Design review of a minibinder against damage-inducible protein DinB

The target was DinB from Bacteroidota.

Target sequence: MIKKALLGEFLHEAENTRKILKAIPDSALDWKPSEKNWTTGQLASHIAEVYNWYEPTFNQDTFDMGAYKYDKGDISKTENILAKFEENVANAQKALENSDENTYFNEWKMEMNGNILFPPSPKIQVIRGFLYNHLYHHRGELVVYLRSTGNKVPGLYGPTADDKI

Starting binder: SKKRQNLAFFIVQQGADSDEIEELIEILDDNEGNPEAAKAAVLDWAERNDFDLAEVEEAAEQYL

All structures and binding outcomes here came from computed predictions, not measurements.

Candidate 1. With Q5R, Q13E and Q14E, predicted affinity stayed put. R5 still lay against target I116. E13 kept its backbone hydrogen bonds to target H46 and H134 but stopped packing on H134, and E14 only grazed target W38. The starting binder remained the parent sequence.

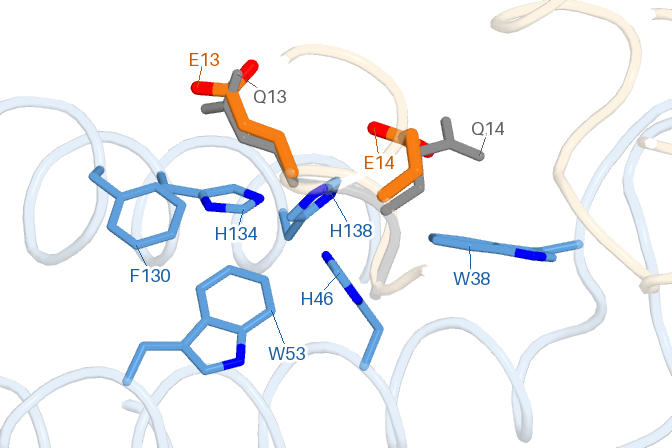
Q13E and Q14E near target W38, H46, F130 and H134, with old side chains gray, new ones orange and target residues blue. Dashes in these pictures mark polar contacts in a single prediction; the text counts only contacts that most of the models share.

Candidate 2. Relative to the parent sequence, A16V made a poorer predicted binder and was dropped. Either side chain only brushed target M65 and Y68. Nearby contacts shifted, with binder D17 and S18 each losing one to target Y68, so the branched valine may have distorted the loop.

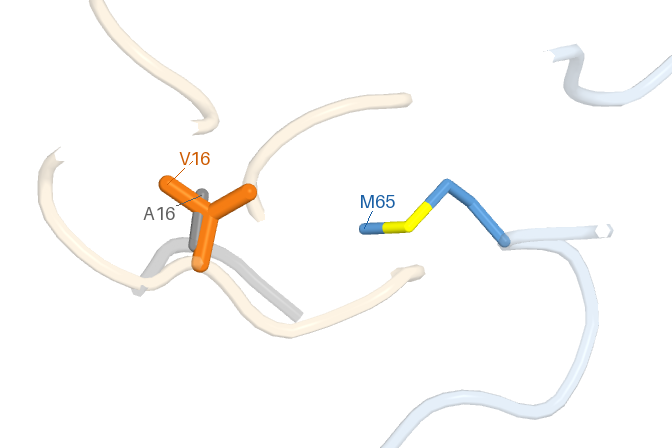
A16V beside target M65.

Candidate 3. After D52E, the binder was predicted to bind more tightly, and this became the parent sequence. Glutamate kept the packing on target N37 and W38 and the hydrogen bond to the W38 backbone, and added a hydrogen bond to N37. Binder A54 also settled against target K36. The extra methylene probably let the acid fit this loop more comfortably.

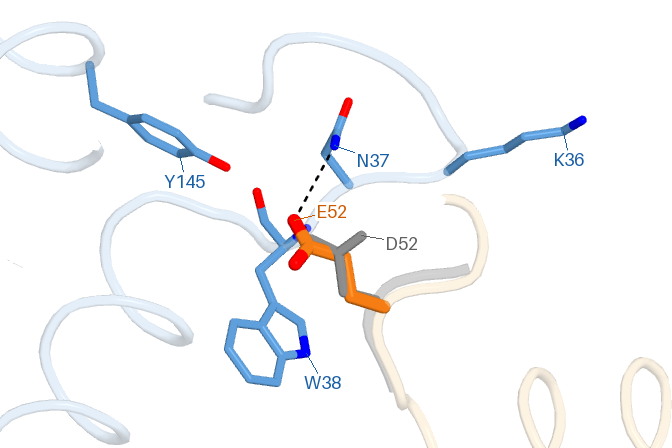
D52E with target K36, N37, W38 and Y145.

Candidate 4. The S18T variant was expected to bind about as tightly as the parent sequence, which was retained. Threonine kept the pairing with target Y68, but traded hydrogen bonds to target K69 and the G66 backbone for ones to the M65 and A67 backbones. Either small hydroxyl side chain seemed to suit this exposed stretch of main chain.

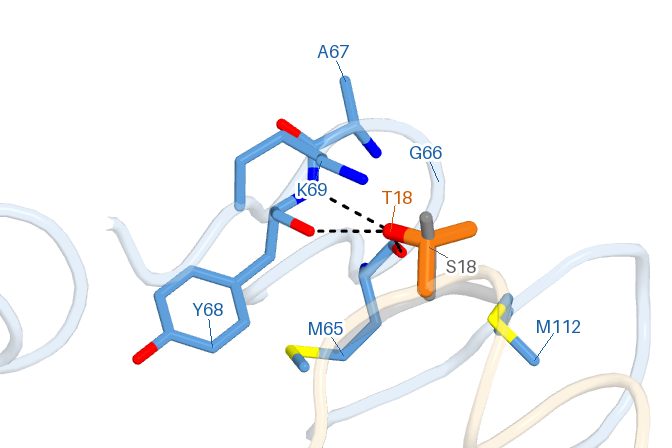
S18T along target M65 to K69.

Candidate 5. E52Y made the binder bind worse in the prediction and was set aside. Tyrosine packed on target K36, N37 and W38 and hydrogen-bonded to N37 and E141, but lost the bond to the W38 backbone. The new contacts apparently could not replace that bond or the negative charge.

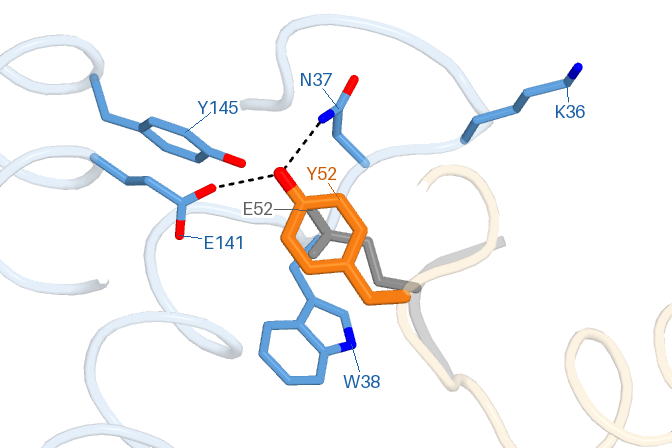
E52Y with target K36, N37, W38 and E141.

Candidate 6. With Q13G, G15E and E57D, predicted affinity fell, and none was kept. E15 reached target H46, W53 and Y70 and formed a salt bridge with K72. However, G13 gave up target F130 and H134, the shorter D57 lost the salt bridge to target K36, and binder D17 slid off target Y68 and K69. No single mutation could be blamed.

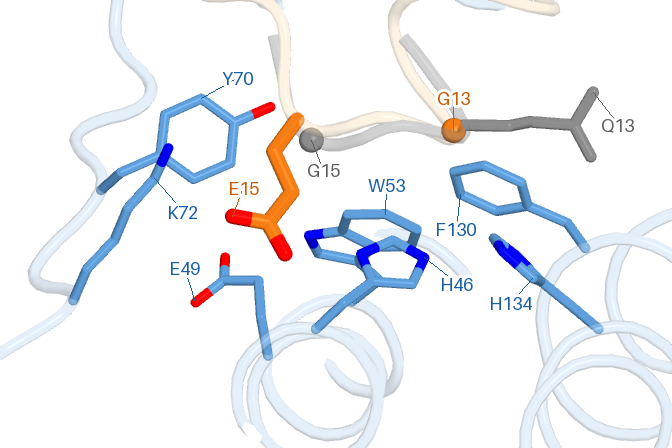
G15E and Q13G with target H46, W53, K72, F130 and H134.

Candidate 7. Together, I21M, D50G and E52D gave a binder modelled as equivalent to the parent sequence, which stayed in place. All three positions kept their partners, although binder A54 no longer packed on target K36. Position 50 bonded to target W38 through its backbone, which glycine could also supply. Opposing effects may have been hidden in the combination.

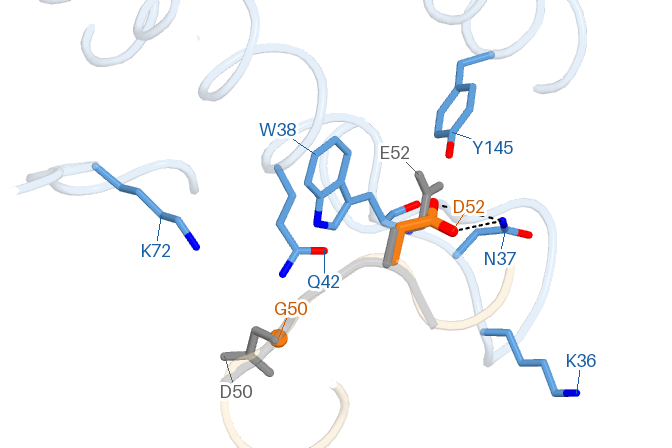
E52D and D50G with target K36, N37, W38 and Q42.

Candidate 8. After I21M alone, predicted binding was tighter, and this became the parent sequence. Methionine touched target M112 and L117 just as isoleucine had, so the contacts did not explain the gain. Its flexible, unbranched chain may have fitted that hydrophobic surface better. By inference, E52D, D50G or both had offset this benefit in candidate 7.

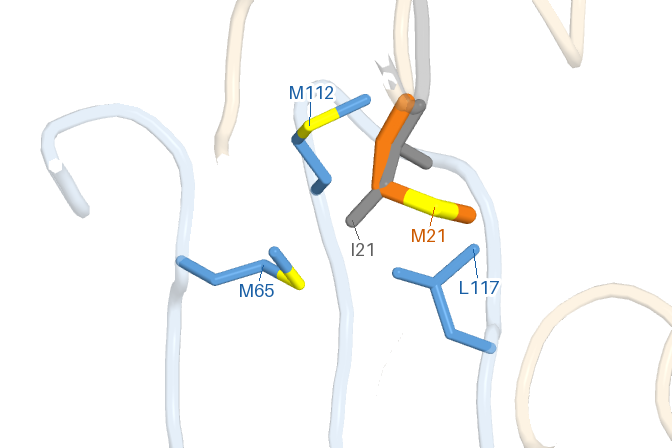
I21M against target M65, M112 and L117.

Candidate 9. The D50E variant was computed to bind about as tightly as the parent sequence and was not adopted. The hydrogen bond to target W38 persisted, as expected for a contact made by the binder's main chain.

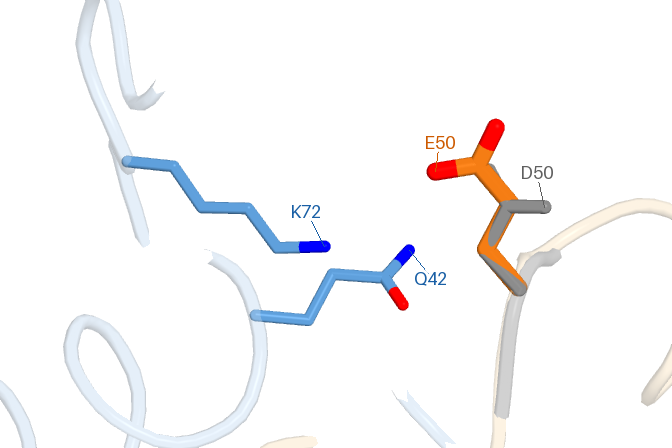
D50E near target Q42 and K72.

Candidate 10. Q13V weakened predicted binding and was discarded. Valine still packed on target F130 and H134 and kept the backbone hydrogen bond to H46, but lost the one to H134. Glycine had also lost that bond, whereas glutamate had kept it. A longer, unbranched side chain may have helped position the end of the binder's first helix.

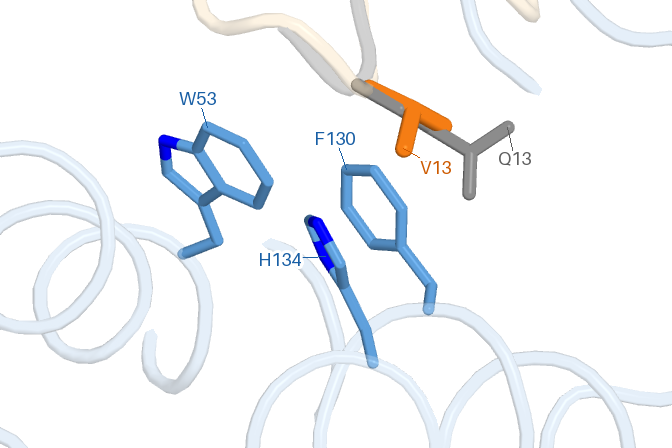
Q13V with target W53, F130 and H134.

Candidate 11. With V12F, predicted affinity decreased, and the parent sequence was kept. Phenylalanine retained target M65, M110 and F130 and also reached W53, F63 and Y68. The contacts showed no obvious defect, though the ring may have been too bulky to sit in this hydrophobic patch without strain.

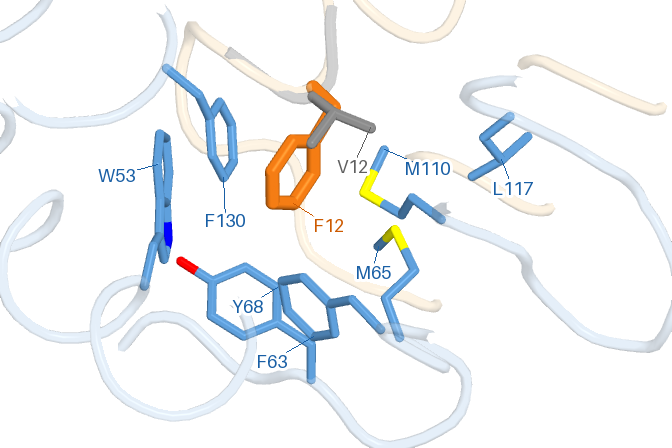
V12F among target W53, F63, M65, Y68, M110 and F130.

Candidate 12. Relative to the parent sequence, A8M, Q14L and E55V made a better predicted binder, and all three were carried forward. M8 packed on target L117, which alanine had scarcely reached. L14 only skimmed target W38, and V55 made no lasting contact but removed a negative charge near target E141. Binder F9 shifted from target M110 and F130 toward P119, V12 exchanged target M65 for L117, and D17 gained a hydrogen bond to the target Y70 backbone. Added hydrophobic packing and reduced repulsion were both plausible causes, but no mutation was tested alone.

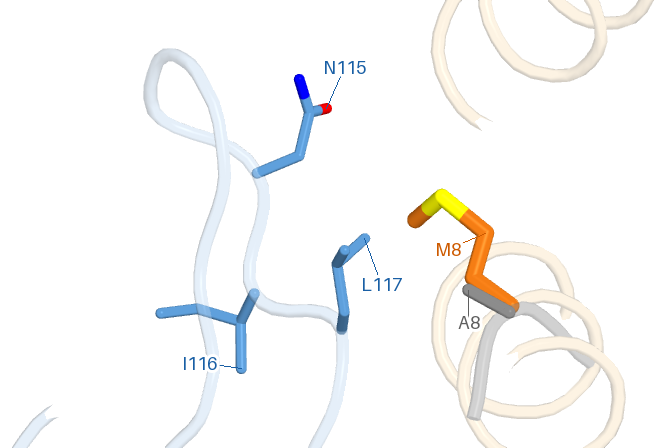
A8M with target N115, I116 and L117.

Candidate 13. On the new parent sequence, D50E left the binder predicted to bind as before and was not taken up. This time glutamate added a salt bridge to target K72 while keeping the backbone bond to W38. The ion pair may have been too exposed to water to contribute much.

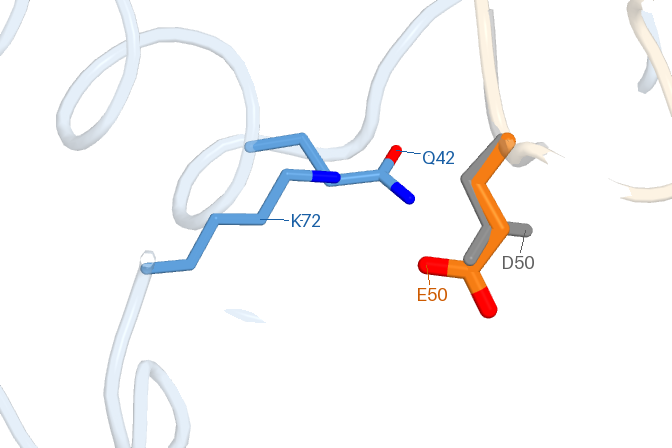
D50E near target Q42 and K72.

Candidate 14. The D17F variant was predicted to bind far less tightly than the parent sequence and was rejected. Aspartate had packed on target Y68 and K69 and hydrogen-bonded to the Y70 backbone. Phenylalanine kept Y68 but otherwise lay against target W53, M65 and M110, while binder S18 lost its hydrogen bonds to target G66 and K69 and its main-chain pairing with Y68. Burying the ring probably pulled this polar anchor out of register.

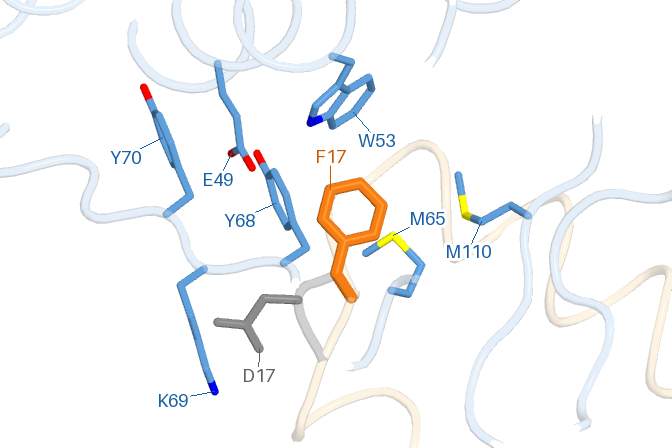
D17F with target W53, M65, Y68, K69, Y70 and M110.

Candidate 15. E52Q made the binder bind worse in the model and was not kept. Glutamine still packed on target N37 and W38 but hydrogen-bonded to neither. Because it is nearly the same size as glutamate, the loss pointed to the carboxylate, a strong acceptor for backbone NH groups.

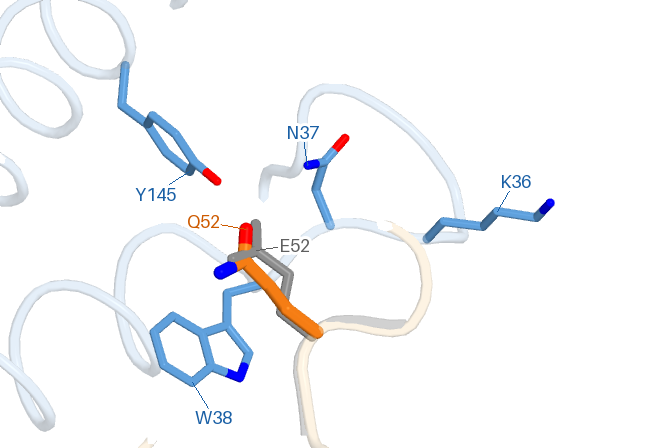
E52Q with target K36, N37, W38 and Y145.

Candidate 16. With E52F, predicted affinity dropped sharply, and the parent sequence stood. The ring rested on target N37 and W38 but could supply neither hydrogen bond. Farther away, binder F9, V12 and D17 lost their contacts with target P119, L117 and Y70, respectively. Lacking even tyrosine's hydroxyl, phenylalanine probably left this polar site unsatisfied.

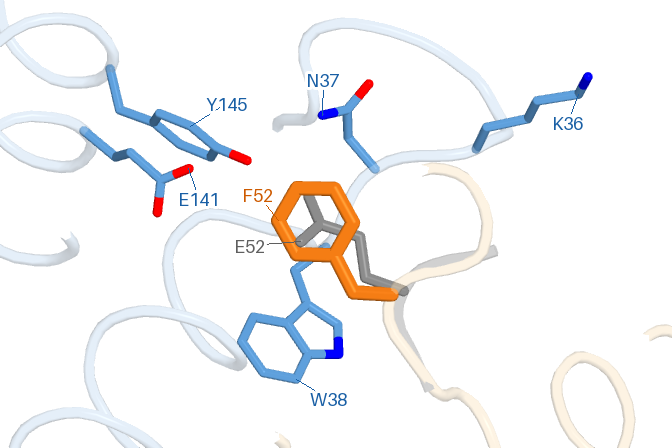
E52F with target K36, N37, W38 and E141.

Candidate 12 was the best design overall. It differed from the start by A8M, Q14L, I21M, D52E and E55V, and was predicted to bind far better, with a confidently modelled interface.

Final sequence: SKKRQNLMFFIVQLGADSDEMEELIEILDDNEGNPEAAKAAVLDWAERNDFELAVVEEAAEQYL

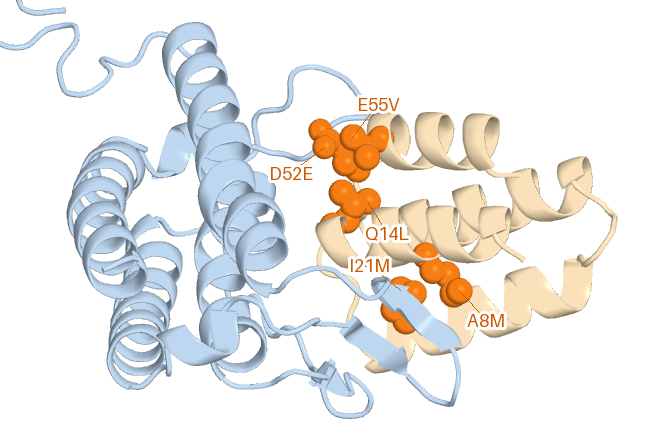
The final complex, with the target pale blue, the binder pale orange and side chains that differ from the start as orange spheres.

The predictions favored a hydrophobic face held between two polar anchors. Binder M8, F9, V12 and M21 covered target M65, M110, M112 and L117 to P119, and F9 also paired with the L117 backbone. Methionine was preferred to isoleucine at position 21, and valine to phenylalanine at 12. Beside this face, glutamine at 13 served better than valine against target F130 and H134.

One anchor was binder D17, S18 and D19 along target G66 to Y70, where the models favored aspartate at 17 and a small hydroxyl at 18, with D19 pairing with target K69. The other was binder positions 50 to 57 along target K36 to W38. It called for an acid at 52, preferably glutamate, supported by main-chain bonds from positions 50, 53 and 54 and a salt bridge from E57 to target K36. The side chain at 50 mattered little. A neutral residue at 55, near target E141, and methionine at 8 were favored only as part of a combination with L14.

The predictions argued against aromatic rings at binder positions 12, 17 and 52, valine at 13 or 16, and losing the charge at 52. Extra contacts were a poor bargain when they displaced hydrogen bonds to the target's backbone.